Side-chain choices in a minibinder for a DUF433 protein

The chemical problem at this site was how to cover hydrophobic side chains that lay among charged and polar groups, some held on helices and others strung along loops. The target was a DUF433 domain-containing protein from Chroococcales, and its partner was a helical minibinder of 80 residues. Every structure and outcome here came from computation, with no laboratory measurement behind it.

The target sequence was: MNTEQRLLDKWRTLPPPKQQEVLDFIDSLSAQFTQTQWKYLEKRPHPWRKQLYLKGRRLKAFDLWANMMANEMTPEEVADNWDVPLEAVRESIEYCETHQDLLKQEAEIERRHLEERGITLEPKITPR

The starting binder was: SREEVEEIIEAVYAYIYGARRGDAEGLLLFKLKRVAELADEEAIRVGIRILKEEIRRSPEIKQSGKVALSVLQRQLARKQ

Predicted complex (target, then binder):
Amino acid sequence: MNTEQRLLDKWRTLPPPKQQEVLDFIDSLSAQFTQTQWKYLEKRPHPWRKQLYLKGRRLKAFDLWANMMANEMTPEEVADNWDVPLEAVRESIEYCETHQDLLKQEAEIERRHLEERGITLEPKITPR
Amino acid sequence: SREEVEEIIEAVYAYIYGARRGDAEGLLLFKLKRVAELADEEAIRVGIRILKEEIRRSPEIKQSGKVALSVLQRQLARKQ
């Protein structure tokens, strides 16, 4: 029996309050690991979003990166515009550039959620 | 055109109020930029006018409104 199956078997023997305690501990370990890799970014609890946020902000690293690209800004301009340290912007760029697969996957999930609410991301007008 | 004006307005409102949810800001901003790139100068000027009014009336969208305004003003400059 592999480690994952052993974990699941042990999990299933616990009453629900203890199952929640295990999940909380796993979340704590995951957060600690993230903090050893990223000084300005943190994981936030979410049902499906795993990408990182700026510490203490509701601002994702992706939001900074996307705003930088959409507005053709330098990292210094982004830092000034959103009142974040320049190093946080550079860390957000590095994070986004090294996690493209995750960001693309989560962007597709977000697109589906927006479409369910009647919001489409495709322009209705065609290129000339 | 009228279609371009309508799409600019829709993209502007989706971005400035959608950003408050925190889930889709990047995607909505990319859409706004794409719509502005395809739109004519008239449509962009309408979007700028609406944005300035919304920023004045609604303090909670001041930051997202400034970002959206920057996108439109940059695109207007490129067309003239």

Each step made one replacement in the binder and compared the result with the running best.

The first variant, leucine 27 to isoleucine, was predicted to be a far weaker binder than the starting design. Leu27, on the binder's second helix, had rested against the target's Ala107, Glu110 and Leu121. With isoleucine, the binder could not be placed reliably. The two side chains are isomers, so shape probably mattered here as well as hydrophobicity.

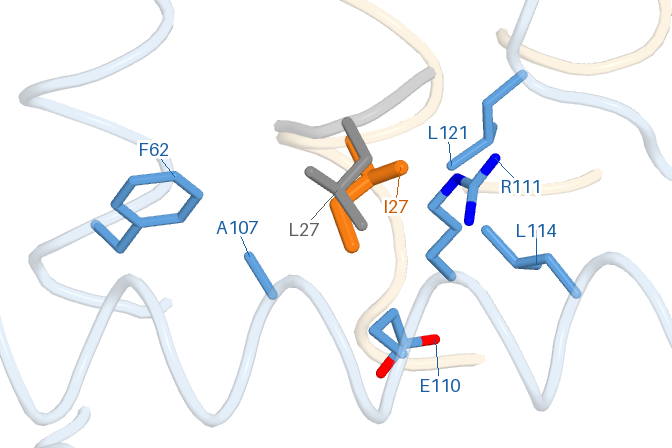
Leucine 27 to isoleucine near target Phe62, Ala107, Glu110 and Leu121, with the old side chain gray, the new one orange and target residues blue. Throughout, dashed lines are the polar contacts of just the one model drawn; only those that persist from model to model count as bonds in the text.

Leucine 27 to tyrosine was predicted to weaken binding greatly. No dependable arrangement of the complex emerged, but a large ring with a polar tip may have been too much for the space that leucine filled.

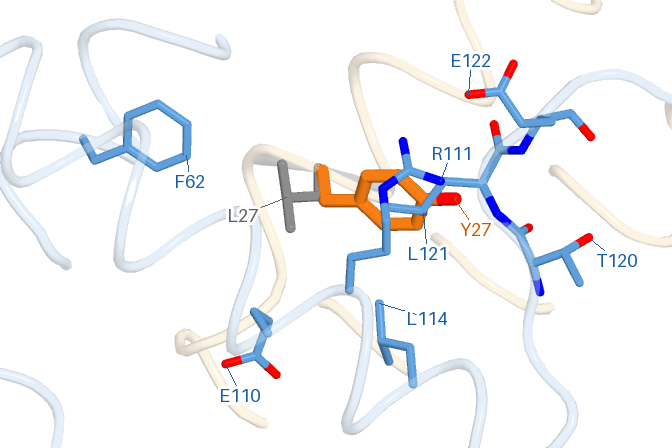
Leucine 27 to tyrosine, overlaid on the earlier pose, with target Phe62, Glu110, Leu114 and Leu121.

Leucine 28 to lysine shifted modelled binding sharply for the worse. Leu28, also on the second helix, had only grazed the target's Leu114, Ile119 and Leu121. The variant's position was uncertain, though a charge beside those three hydrophobic residues would plausibly be costly.

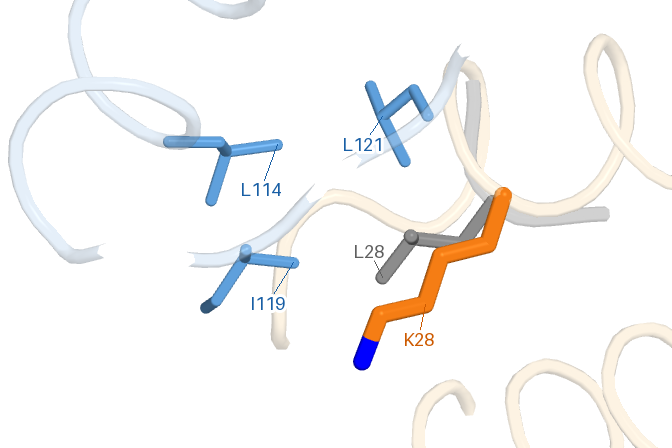
Leucine 28 to lysine, with target Leu114, Ile119 and Leu121.

Leucine 27 to aspartate was a large predicted setback. It left no trustworthy complex to inspect. Aspartate presumably gave up leucine's packing while bringing a negative charge close to the target's Glu110.

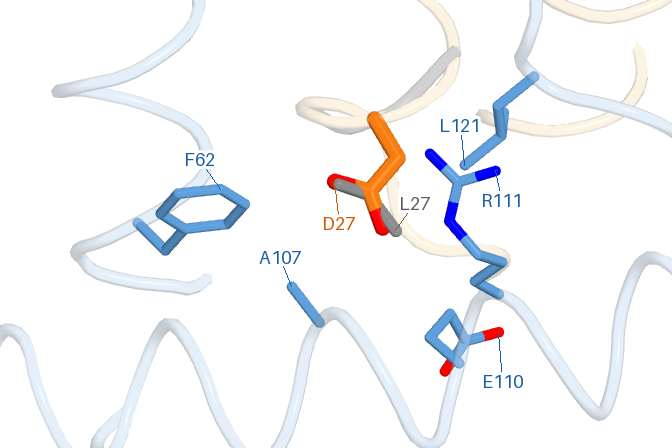
Leucine 27 to aspartate, overlaid on the earlier pose, with target Phe62, Ala107, Glu110 and Leu121.

According to the calculations, glutamate 25 to arginine decreased binding severely. Glu25, on the second helix, had sat near the target's Asp63, so reversing its charge might have relieved a repulsion. Instead the binder had no well-defined placement, and the contacts did not explain why.

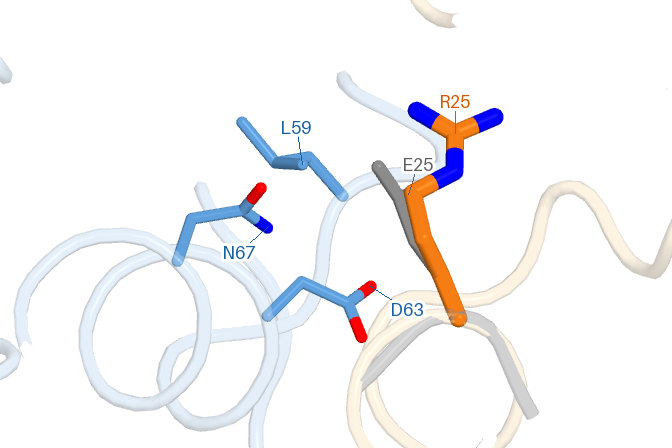
Glutamate 25 to arginine, overlaid on the earlier pose, with target Leu59, Asp63 and Asn67.

The aspartate 23 to lysine variant was expected to bind much less tightly than the running best. At the start of the second helix, Asp23 had formed a salt bridge with the target's Arg49 and used its backbone to hydrogen-bond to the target's Lys60. The new geometry was unresolved, but a positive side chain was probably unwelcome among these basic neighbours.

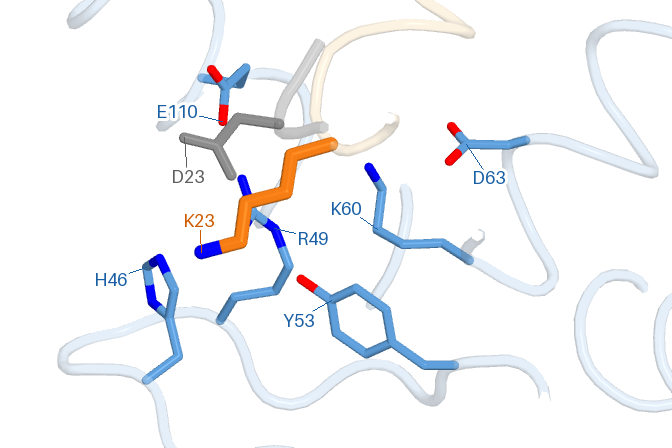
Aspartate 23 to lysine, overlaid on the earlier pose, with target Arg49, Tyr53 and Lys60.

Set against the running best, glycine 26 to arginine gave a far weaker predicted binder. The backbone of Gly26, in the second helix, had hydrogen-bonded to the target's Asp63. So close an approach likely left little room for a long side chain, although the variant yielded no structure firm enough to confirm this.

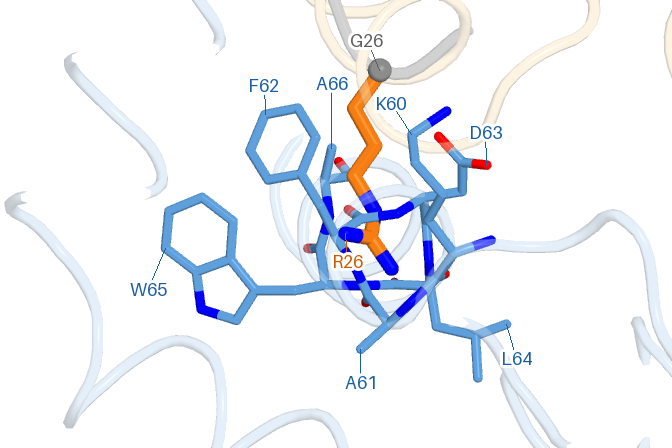
Glycine 26 to arginine, overlaid on the earlier pose, with target Phe62, Asp63 and Ala66.

Aspartate 23 to glutamate, still made in the starting design, was predicted to strengthen binding. The longer acid traded its contacts with the target's Arg49 and Lys60 for a salt bridge to Arg117. On the binder's fourth helix, Gln63 now met target Trp82, and Val67 reached target Asn67 and Asn71, while the binder's Lys33 lost a hydrogen bond to the backbone of target Ala70. Taken with the lysine result, this suggested that negative charge suited the position and that extra reach let the binder settle differently. The Glu23 design became the running best.

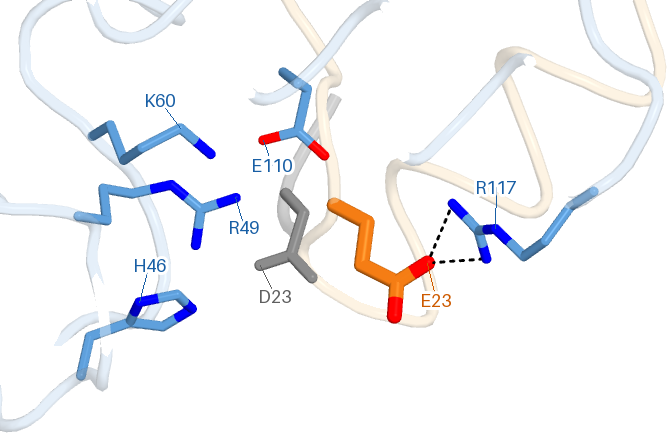
Aspartate 23 to glutamate, with target Arg49, Lys60 and Arg117.

Aspartate 40 to leucine, placed in this new running best, moved computed binding far in the unfavorable direction. Asp40 lay in a binder loop and only brushed the target's Arg128, and the variant had no convincing bound arrangement. The aspartate may have supported the loop's shape or offered a loose electrostatic attraction.

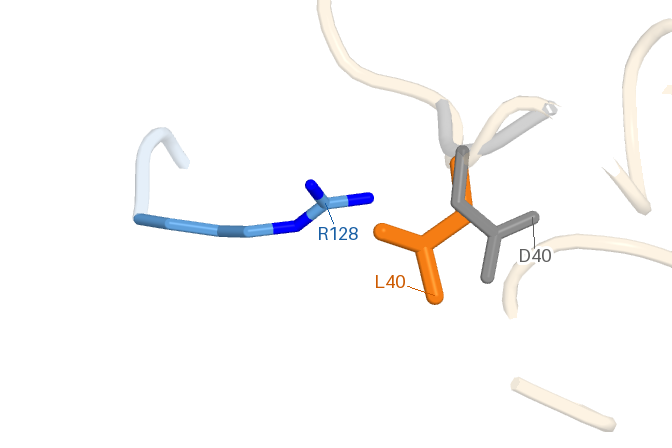
Aspartate 40 to leucine, overlaid on the earlier pose, with target Arg128.

Alanine 39 to tryptophan amounted to a major setback in the predictions. Ala39, in the same loop, had made glancing contact with the target's Ile125. An indole ring might have extended that contact, but the complex became uncertain, perhaps because the loop could not house such bulk.

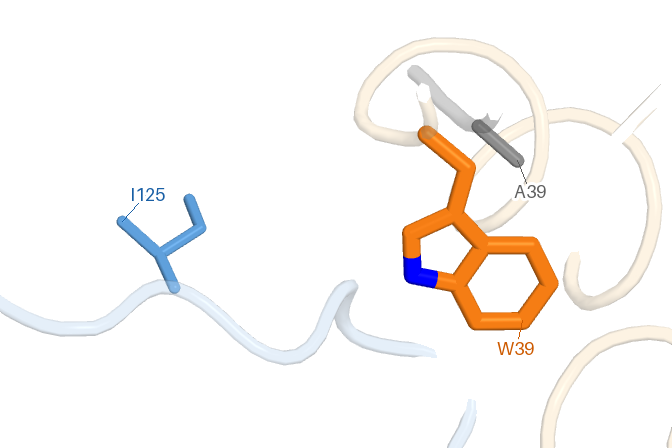
Alanine 39 to tryptophan, with target Ile125.

As modelled, aspartate 40 to tyrosine greatly decreased binding. Aromatic rings can lie favorably against arginine, yet no credible pairing with the target's Arg128 appeared. As with leucine, losing a small, charged loop residue was a possible cause.

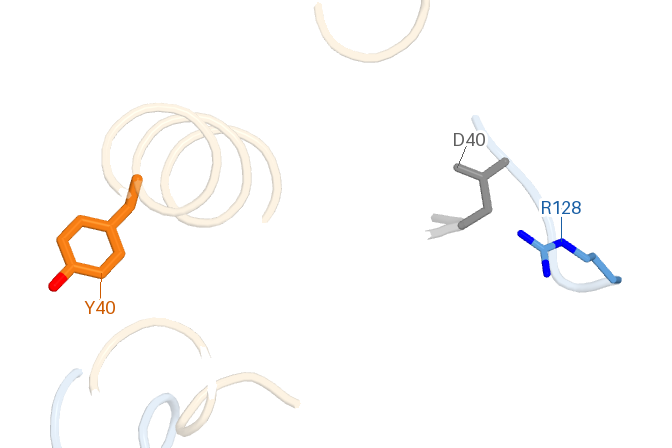
Aspartate 40 to tyrosine, overlaid on the earlier pose, with target Arg128.

The leucine 27 to phenylalanine variant was computed to bind far less tightly than the running best. Leu27 by then touched the target's Phe62 as well as Ala107, Glu110 and Leu121, whereas the variant could not be positioned with any assurance. Since isoleucine, tyrosine and aspartate had also fared badly, the site appeared to select for leucine's particular size and branching.

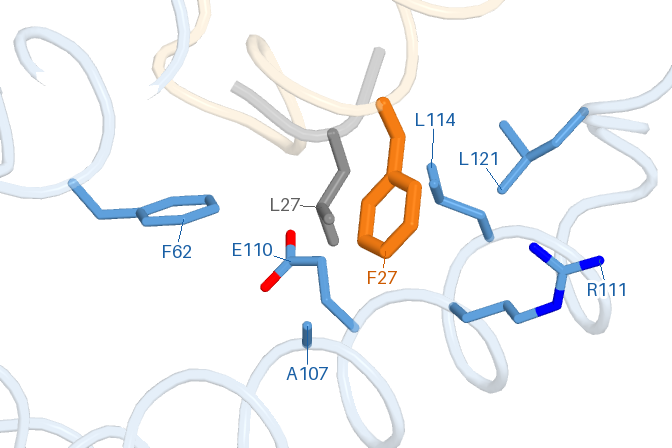
Leucine 27 to phenylalanine, with target Phe62, Ala107, Glu110 and Leu121.

Glutamate 10 to aspartate produced a much weaker predicted binder than the running best. Glu10, on the first helix, had formed a salt bridge with the target's Lys124, and shortening it left the binding geometry in doubt. Aspartate may have fallen short of the lysine, or supported the helix less well. Keeping the charge was evidently not enough.

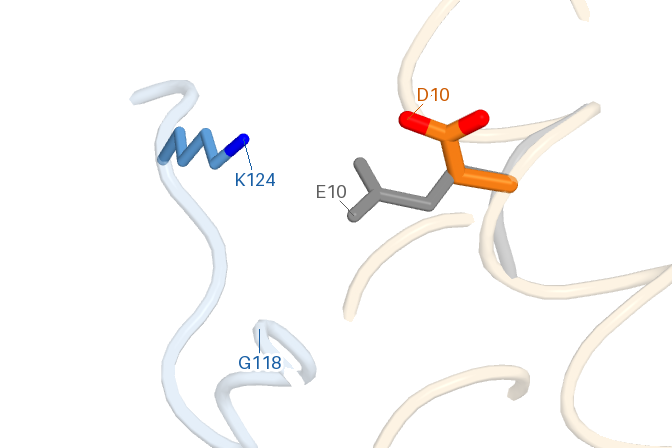
Glutamate 10 to aspartate, overlaid on the earlier pose, with target Gly118 and Lys124.

Aspartate 40 to phenylalanine was predicted to weaken binding drastically. Once more there was no reliable complex. Leucine, tyrosine and phenylalanine all pointed to a loop position ill suited to large, mostly nonpolar groups, though the faint original contact with target Arg128 could not account for losses this large.

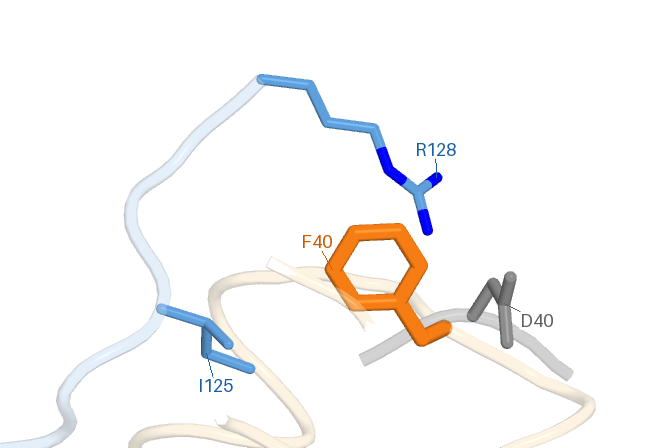
Aspartate 40 to phenylalanine, overlaid on the earlier pose, with target Ile125 and Arg128.

Glutamine 63 to serine shifted predicted binding favorably. On the fourth helix, Gln63 had leaned on the target's Trp82 and hydrogen-bonded to the backbone of its Asn81. Serine kept the tryptophan contact but, in this structure, lacked the hydrogen bond. A smaller side chain may have fitted more easily, although the contacts alone did not explain the gain. Ser63 was carried forward with Glu23.

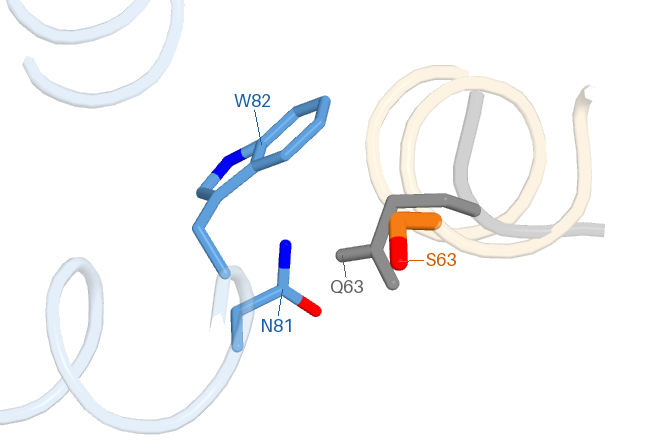
Glutamine 63 to serine, with target Asn81 and Trp82.

Glycine 18 to tyrosine was a computed improvement. Gly18, on the first helix, had made no consistent contact with the target. The tyrosine lay against the target's Leu114 and Ile119 and hydrogen-bonded to its Arg117, so a ring with a polar tip seemed well matched to a hydrophobic patch with a charged edge.

Nearby, the backbones of binder Gly22 and Glu23 gained hydrogen bonds to target Tyr53 and Lys60, respectively. Farther off, binder Arg74 came against target Asn71, and binder Leu29 lost touch with target Asn67. Tyr18 joined the running best.

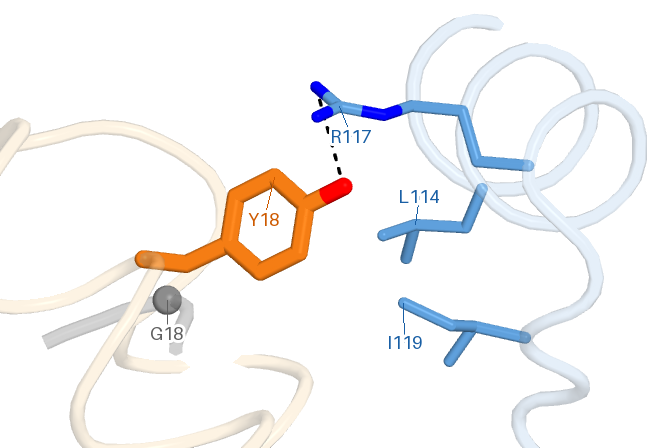
Glycine 18 to tyrosine, with target Leu114, Arg117 and Ile119.

According to the prediction, lysine 31 to phenylalanine left binding essentially unaffected. Lys31, on the second helix, had lain along the target's Thr120 and Leu121 and hydrogen-bonded to the Thr120 backbone. Phenylalanine gave up that bond and covered Leu121, Glu122 and Pro123 instead. Other contacts came and went, with binder Glu23 gaining a salt bridge to target Arg58 and binder Gly22 losing its bond to target Tyr53. The gains and losses apparently balanced, and Lys31 stayed.

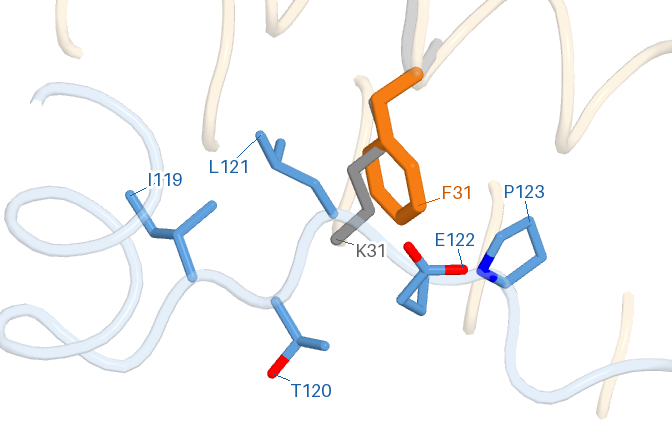
Lysine 31 to phenylalanine, with target Thr120, Leu121, Glu122 and Pro123.

The alanine 24 to glycine variant was expected to bind about as tightly as the running best. Ala24, early in the second helix, had nestled against the target's Glu110 and Leu114, while glycine merely skimmed its Leu59 and Asp63. Target Ile119 exchanged contact with binder Tyr18 for binder Ala14, and binder Leu27 regained target Leu121. Such adjustments may have made up for the missing methyl group. Ala24 was retained.

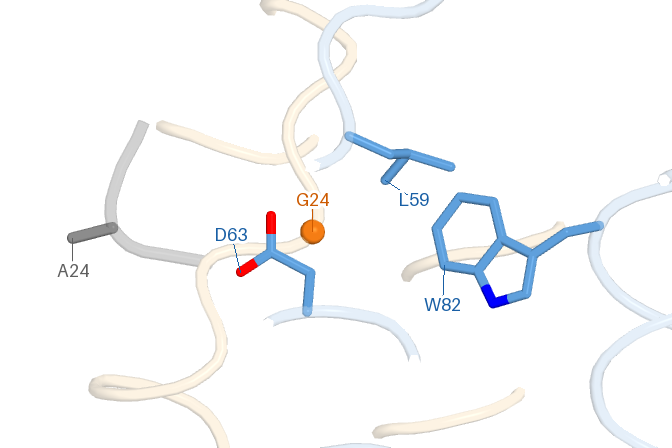
Alanine 24 to glycine, with the earlier binder overlaid on the new pose beside target Leu59, Asp63 and Trp82.

The best design of the series therefore carried aspartate 23 to glutamate, glutamine 63 to serine and glycine 18 to tyrosine. It ranked far above the start in predicted binding, and its interface was modelled with confidence.

Its sequence was: SREEVEEIIEAVYAYIYYARRGEAEGLLLFKLKRVAELADEEAIRVGIRILKEEIRRSPEIKSSGKVALSVLQRQLARKQ

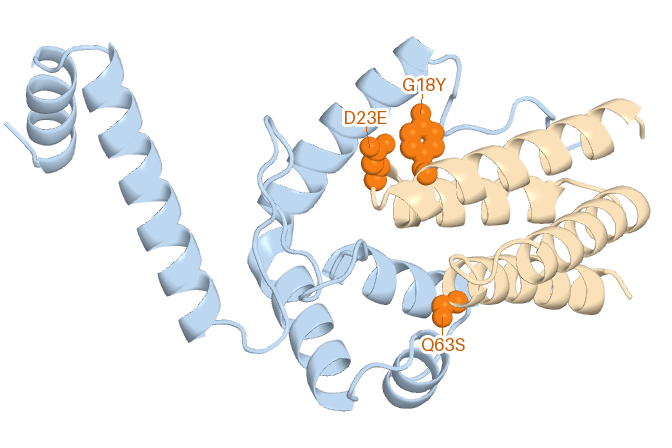
The whole final complex, with the target pale blue, the binder pale orange and the side chains that differ from the start as orange spheres.

What the predictions favored was a closely fitted second helix, supported by the first and fourth. On that helix, Leu27 met target Phe62, Ala107 and Glu110, Leu28 met target Leu114, and Gly26 brought the backbone up to target Asp63. The binder's Phe30 covered target Trp65, Ala66, Met69 and Ala70, and its Val35 and Leu38 lay on the target loop around Pro123, although those three were never varied. Position 23 did best as glutamate, even though only its backbone bond to target Lys60 remained in the final complex. Positions 24 and 31 each tolerated the one alternative tried.

On the first helix, the predictions favored tyrosine at 18, for the target's Leu114, Arg117 and Ile119, and the full length of glutamate at 10, for its Lys124. The unvaried binder Glu7 held the target backbone at Lys124 and Ile125. On the fourth helix, they favored a small serine at 63 beside target Asn81 and Trp82, with hydrogen bonding to Asn81 present in the final complex, while the binder's Arg74 and Arg78, also unvaried, paired with target Glu72.

The predictions argued against reshaping Leu27, putting positive side chains at binder positions 23, 25, 26 or 28, shortening Glu10, and loading loop positions 39 and 40 with large hydrophobic groups.